# Designing a nanobody against Enhancer of rudimentary homolog

Our target was Enhancer of rudimentary homolog: MSHTILLVQPTKRPEGRTYTDYESVNGCMEGVCKLYEEHWKRMNPNSPSITYNISQLCDFIDDVADLSCFVYQADTQTYQPYNKDWIKEKIDMLLC

The starting nanobody, numbered sequentially along its chain, was: QVQLQESGGGLVQAGGSLRLSCAASGQISSSFDMGWFRQAPGKEREFVALIDASGRSTYYADSVQGRFTISRDNAETTVYLQMNSLKPEDTAVYYCAAIDKYASSGGELNLYWGQGTQVTVSS

Computed backbone of the complex, before any changes:
């Protein structure tokens, strides 16, 4: 279990910057997917179901002003921050 | 060379207060997110508090919520931790951290740690 803190800034406006924690990396990655699903629902309010592919999710991540996570590393007993490219890679692994 | 220097640690009785400071220099930019972590003897290093570059967004571990306050002075690139209502379980070495959000490859961001300052809370 790697405690993970997700840092999200949806736009260049710092007022929207938030932190959320998760019990695991996978939990955090599911959280990122849910952020996109909420965005998708807002953009497609008349659709009865959510349908998207990994490319659409990655585009969303690229458009977010700041997205990073801070992952506990048990073997070094410290936290390591990771960027959008790492997050996209982990989500791809999770969905595959 | 030291880029983050903590100060303000010491011995205090339970219920007391301390204010930690962390002065940044060199490669540490005012645009970095900053925070405090702590490590008690025989325990893993744990998150305490985070603050964004603007100073408006903060986040605290449940164990310190309501007792500790993180703040920063953007002009000086200095971050503070006001610790109130201290308990013996707050005894630890407290580390300042800075996160460079501009990593170029490999997915890892640059992370800077201070040397730590000892806080001891006696019962």
């Amino acid at each position: 279990m790697s405690h993970t803190i997700l840092l999200v800034q949806p736009t260049k406006r710092p007022e929207g910057r938030t932190y959320t924690d998760y019990e695991s990396v996978n939990g955090c990655m599911e959280g990122v997917c849910k952020l996109y699903e909420e965005h998708w629902k807002r953009m497609n309010p008349n659709s009865p179901s959510i349908t998207y592919n990994i490319s659409q999710l990655c585009d969303f991540i690229d458009d977010v002003a700041d997205l990073s996570c801070f992952v506990y590393q048990a073997d070094t007993q410290t936290y390591q921050p990771y960027n959008k490219d790492w997050i996209k890679e982990k989500i791809d692994m999770l969905l595959c | 060379q030291v880029q983050l220097q903590e100060s303000g640690g010491g011995l205090v009785q339970a219920g007391g207060s301390l204010r930690l400071s962390c002065a940044a220099s060199g490669q540490i930019s005012s645009s970095f997110d900053m925070g405090w972590f702590r490590q008690a003897p025989g325990k893993e290093r744990e998150f305490v508090a985070l603050i964004d570059a603007s100073g408006r967004s903060t986040y605290y571990a449940d164990s310190v919520q309501g007792r500790f306050t993180i703040s920063r002075d953007n002009a000086e690139t200095t971050v503070y931790l006001q610790m109130n209502s201290l308990k013996p379980e707050d005894t630890a070495v407290y580390y300042c951290a800075a996160i460079d959000k501009y990593a170029s490859s490999g997915g890892e961001l640059n992370l800077y740690w201070g040397q730590g300052t000892q806080v001891t809370v006696s019962s």

Every structure and every verdict on binding here was a computed prediction, not a measurement.

## 1. G107M

Predicted affinity following G107M turned out higher. In the binder's CDR3, Gly107 had offered only a backbone hydrogen bond to target Asn83. Methionine kept that bond and laid its long, flexible side chain against Asp85, Trp86 and Glu89 on a target helix. Covering that surface probably outweighed a lost salt bridge between binder Lys101 and target Asp66. This candidate became the parent, the design on which further changes were made.

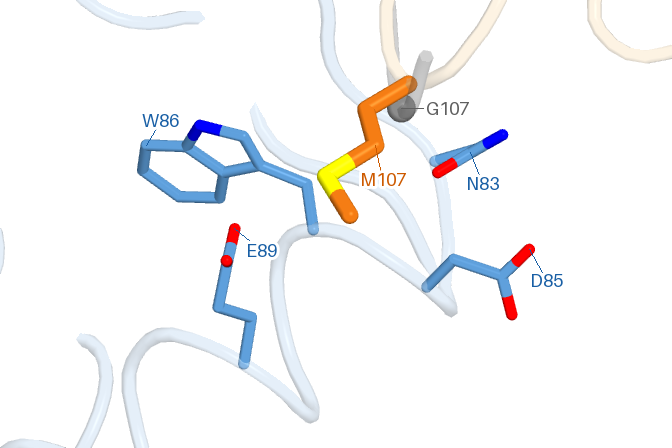
G107M beside target Asn83, Asp85, Trp86 and Glu89, with the old residue gray, the new one orange and the target's residues blue. These views use one predicted model apiece and draw its polar contacts as dashes; the text counts only contacts that most of the models share.

## 2. E108P

Incorporating E108P sharply reduced predicted affinity. Glu108, next along CDR3, had rested against Gln80 and Tyr82 on a target strand, but with proline no reliable binding arrangement emerged. Proline's ring restricts the backbone, so it may have bent the loop away from that strand.

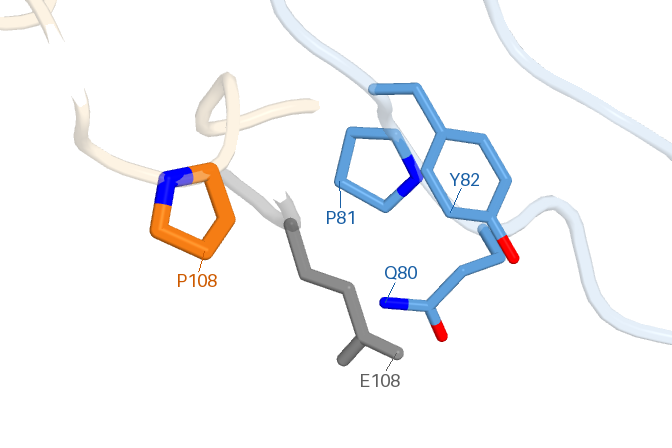
E108P beside target Gln80, Pro81 and Tyr82.

## 3. L109P

L109P was flagged as probably far looser than the parent in the predictions. Binder Leu109 had touched target Pro81, Tyr82 and Asn83 while its backbone hydrogen-bonded to Gln80 and Pro81. The candidate could not be placed with confidence. Proline lacks an amide hydrogen, which plausibly broke that backbone pairing.

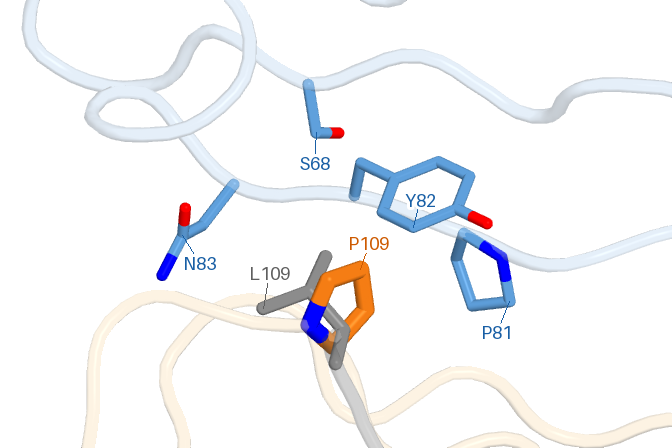
L109P laid onto the parent's pose, beside target Ser68, Pro81, Tyr82 and Asn83.

## 4. Y59F

Applied to this binder, Y59F was predicted to benefit binding. In CDR2, Tyr59 had lain against target Tyr19 and Asp21, hydrogen-bonding to the latter. Phenylalanine gave up the hydrogen bonding, yet kept both neighbors and added target Ile5 and Thr20. Binder Ile51 also gained a backbone hydrogen bond to target Tyr19.

Why would losing a hydroxyl help? Perhaps it freed the ring to settle more snugly onto the target's strands. The parent now carried G107M/Y59F.

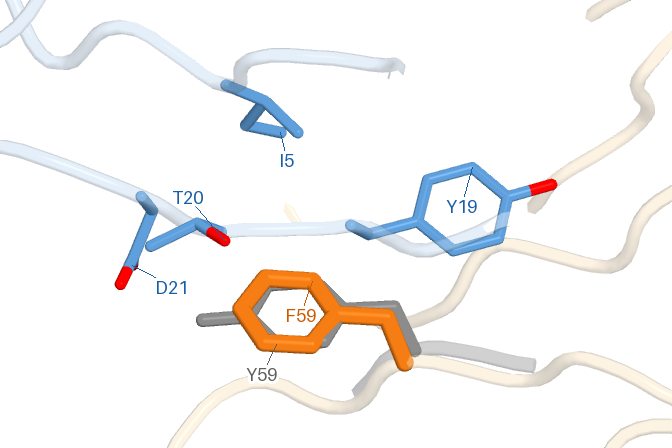
Y59F among target Ile5, Tyr19, Thr20 and Asp21.

## 5. M107G

Modeled binding after M107G was much weaker. Restoring glycine preserved the backbone bond to target Asn83 but removed the contacts with Asp85, Trp86 and Glu89. The salt bridge from binder Lys101 to target Asp66 returned without rescuing it. This reversal supported the idea that methionine's packing was what mattered, and Met107 stayed.

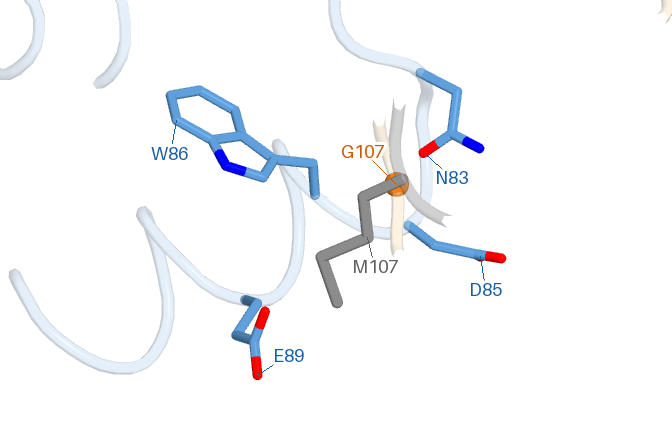
M107G beside target Asn83, Asp85, Trp86 and Glu89.

## 6. L109F

Computed affinity following L109F came out far lower. Like leucine, phenylalanine met target Pro81, Tyr82 and Asn83 and made the backbone bond to Pro81, and it also reached Ser68. Elsewhere, the binder gained salt bridges but lost the bond from Ile51 to target Tyr19. The flat ring may have fitted less well, though the contacts alone did not explain so large a drop.

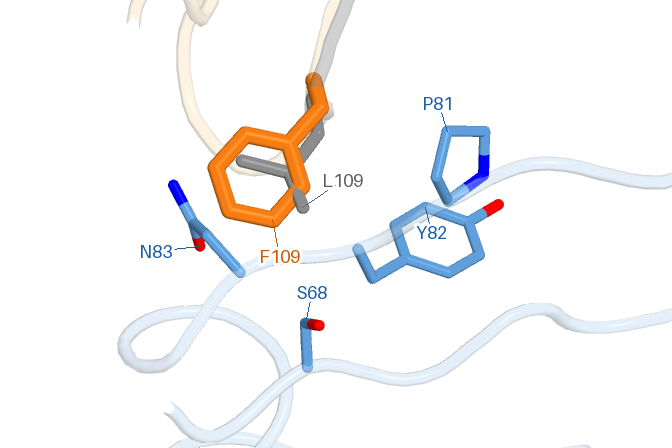
L109F among target Ser68, Pro81, Tyr82 and Asn83.

## 7. S57P

Introducing S57P cut expected affinity severely. Ser57, in CDR2, had hydrogen-bonded to the backbone of target Arg17, and the proline candidate yielded no trustworthy complex. Proline both removed a hydroxyl and constrained the loop, and either could have been responsible.

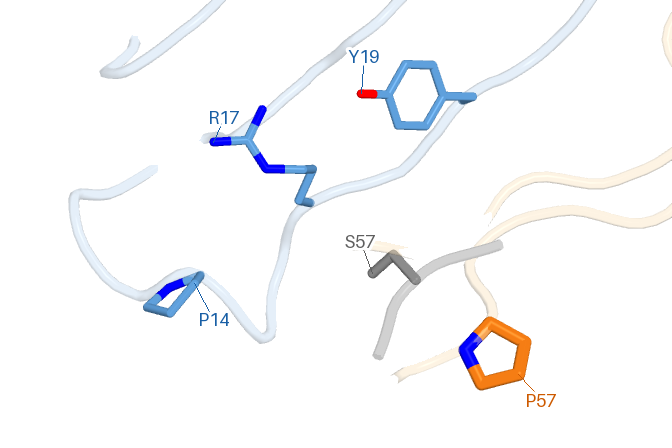
S57P near target Pro14, Arg17 and Tyr19.

## 8. N110Q

N110Q registered as probably indistinguishable from the parent in predicted binding. Asn110 of CDR3 had only grazed target Pro81, and glutamine found no lasting partner, although binder Ser104 picked up a hydrogen bond to target Asn83. Swapping one amide for another at the margin apparently mattered little, and the parent kept Asn110.

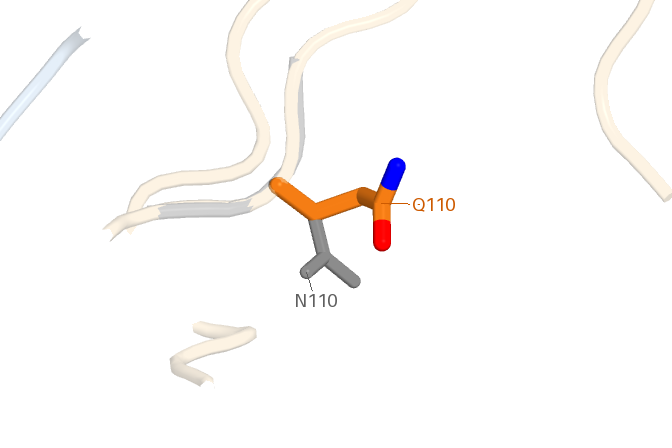
N110Q, with no target residue close enough to draw.

## 9. L109M

In this binder, L109M was predicted to be highly detrimental to binding. Methionine retained leucine's contacts with target Pro81, Tyr82 and Asn83, reached Ser68 and restored a backbone bond to Gln80. Those contacts gave no reason for a loss. Possibly leucine's compact, branched shape filled this spot better than a flexible chain could.

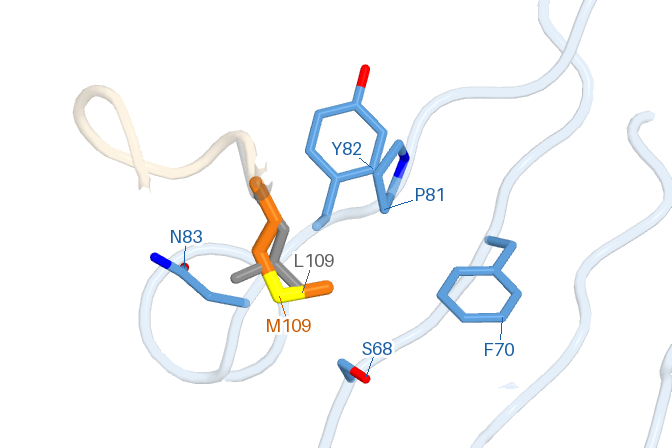
L109M among target Ser68, Phe70, Pro81, Tyr82 and Asn83.

## 10. E108P

Predicted binding after E108P, now on the parent containing Phe59, was again much weaker. Where glutamate had leaned on target Gln80 and Tyr82, proline left no dependable pose. The improvement in CDR2 evidently could not offset this disturbance in CDR3.

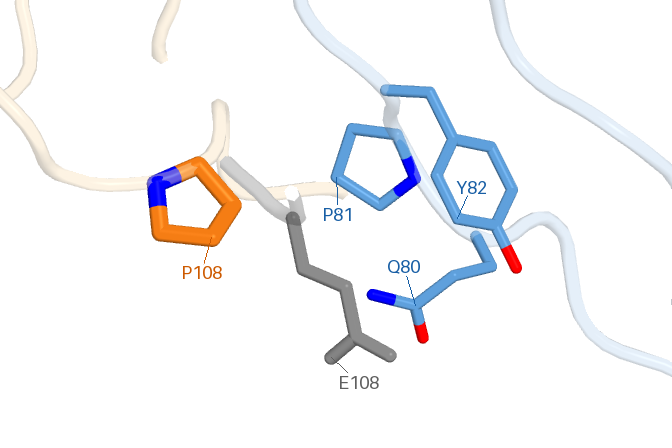
E108P next to target Gln80, Pro81 and Tyr82.

## 11. D33S

Modeled affinity following D33S turned out far lower. From CDR1, Asp33 had formed a salt bridge with target Arg17, hydrogen-bonded to Tyr19 and touched Leu7. With serine, the binder's placement became uncertain. A shorter, neutral side chain could not supply that salt bridge, and it may have left the positive charges of target Arg17 and nearby binder Lys101 poorly balanced.

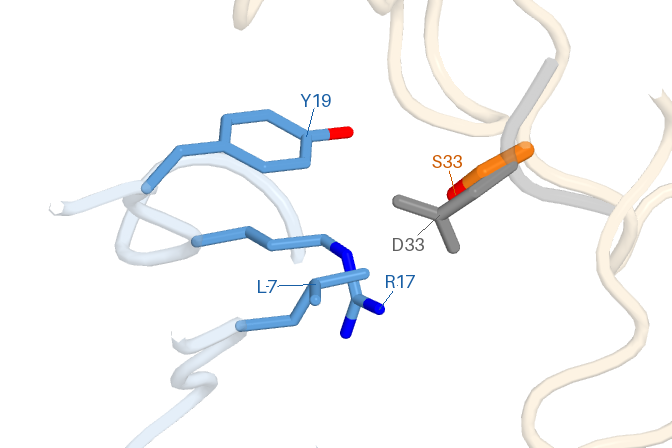
D33S laid onto the parent's pose, beside target Leu7, Arg17 and Tyr19.

## 12. L50G

Incorporating L50G greatly reduced computed affinity. Leu50 of CDR2 had sat against target Ile5 and Tyr19, which binder Phe59 also touched. The glycine candidate produced no convincing complex. Removing the side chain likely left a hole in this hydrophobic patch and may have loosened the backbone too.

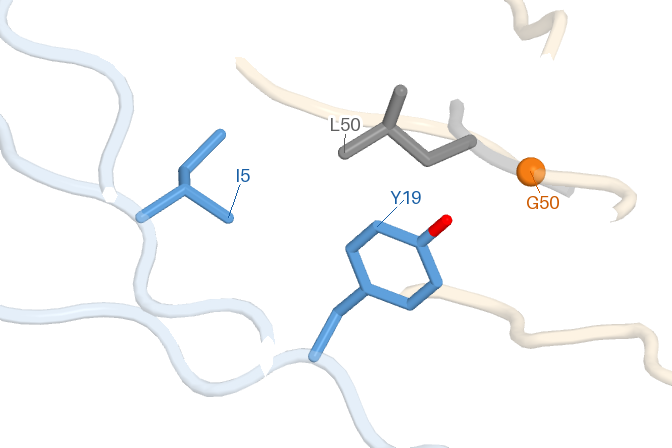
L50G facing target Ile5 and Tyr19.

## 13. E108N

The prediction flagged E108N as probably on a par with the parent. Asparagine lay against target Gln80 and Tyr82 just as glutamate had. So the negative charge seemed dispensable, which pointed to backbone geometry as proline's problem here. The parent kept Glu108.

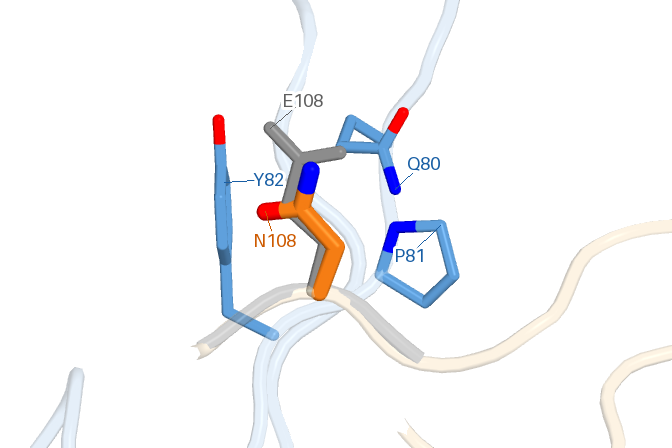
E108N beside target Gln80, Pro81 and Tyr82.

## 14. L111S

Applied to the parent, L111S was predicted to be beneficial for binding. Leu111 in CDR3 had covered target Phe70 and Pro81, whereas serine touched only Pro81. But binder Trp113, in the framework, now met Phe70. Binder Gln39 also gained a hydrogen bond to target Gln77, and Leu109 recovered its backbone bond to target Gln80.

The smaller residue may have made room for its neighbors to engage. This candidate became the parent, carrying G107M/Y59F/L111S.

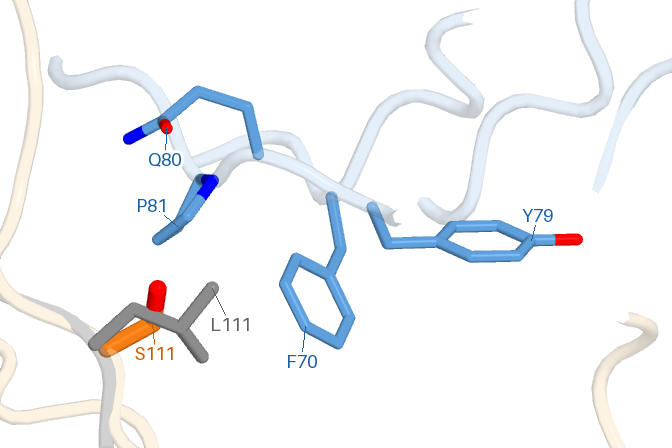
L111S near target Phe70, Tyr79, Gln80 and Pro81.

## 15. L109Y

Expected binding after L109Y was weaker. Tyrosine preserved leucine's backbone bonds and its contacts with target Pro81, Tyr82 and Asn83. Farther away, some contacts formed, while binder Trp113 lost target Phe70 and binder Asp33 lost target Leu7. As with phenylalanine and methionine, a poorer match in shape was plausible but unproven.

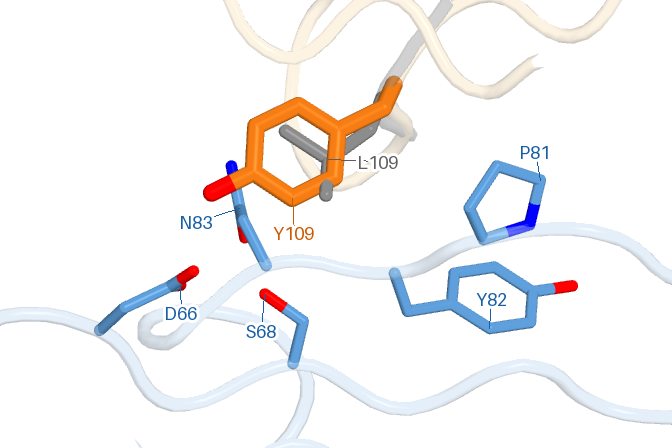
L109Y among target Asp66, Ser68, Pro81, Tyr82 and Asn83.

## 16. E108P

Predicted affinity following E108P, this time alongside Ser111, was once more far lower. Glutamate's contacts with target Gln80 and Tyr82 gave way to a complex too uncertain to interpret. Seeing this on three different parents suggested a local intolerance of proline, and the parent stood.

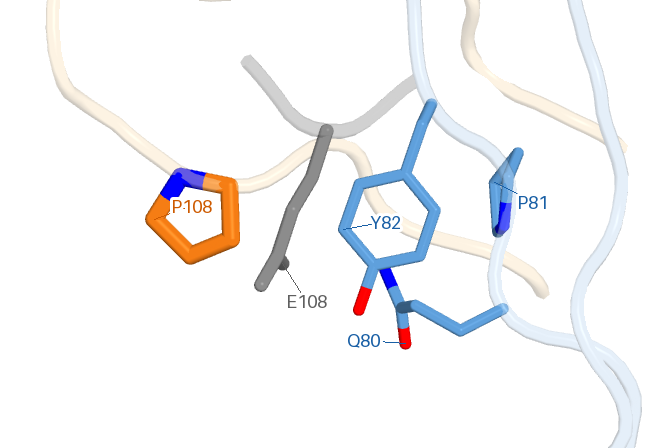
E108P alongside target Gln80, Pro81 and Tyr82.

## The resulting design and what the target favored

The best design carried Y59F/G107M/L111S and was predicted to bind far better than the start, with a confidently modeled interface.

Its sequence was: QVQLQESGGGLVQAGGSLRLSCAASGQISSSFDMGWFRQAPGKEREFVALIDASGRSTFYADSVQGRFTISRDNAETTVYLQMNSLKPEDTAVYYCAAIDKYASSGMELNSYWGQGTQVTVSS

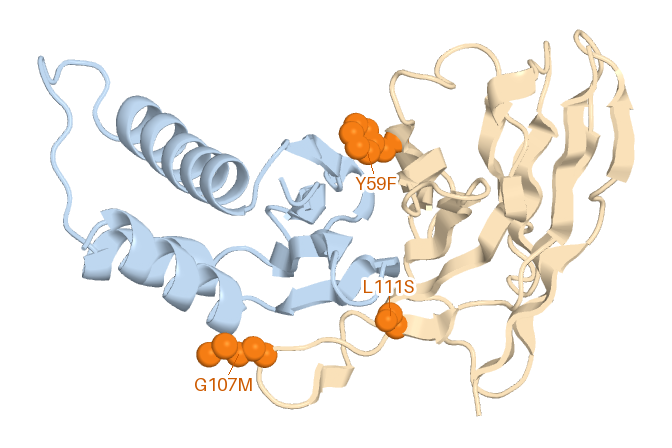
The whole final complex, with the target pale blue, the binder pale orange and the side chains changed by Y59F/G107M/L111S as orange spheres.

So what did this target want? In CDR3, the predictions favored a backbone able to pair with target Gln80, Pro81 and Asn83, a long hydrophobic side chain like Met107 to reach the helix around target Trp86, and leucine at 109 over every replacement tried. Binder position 108 accepted glutamate or asparagine, and 110 accepted either amide. Small Ser111 was preferred to leucine, with binder Trp113 covering target Phe70.

In the other loops, the predictions favored acidic Asp33 and small, polar Ser57 facing target Arg17, and hydrophobic Leu50 and Phe59 over target Ile5 and Tyr19. They argued against proline at binder positions 57, 108 and 109, against glycine at 50 and 107, against trading Asp33 for serine, and against aromatic rings or methionine at 109, even when these touched more of the target.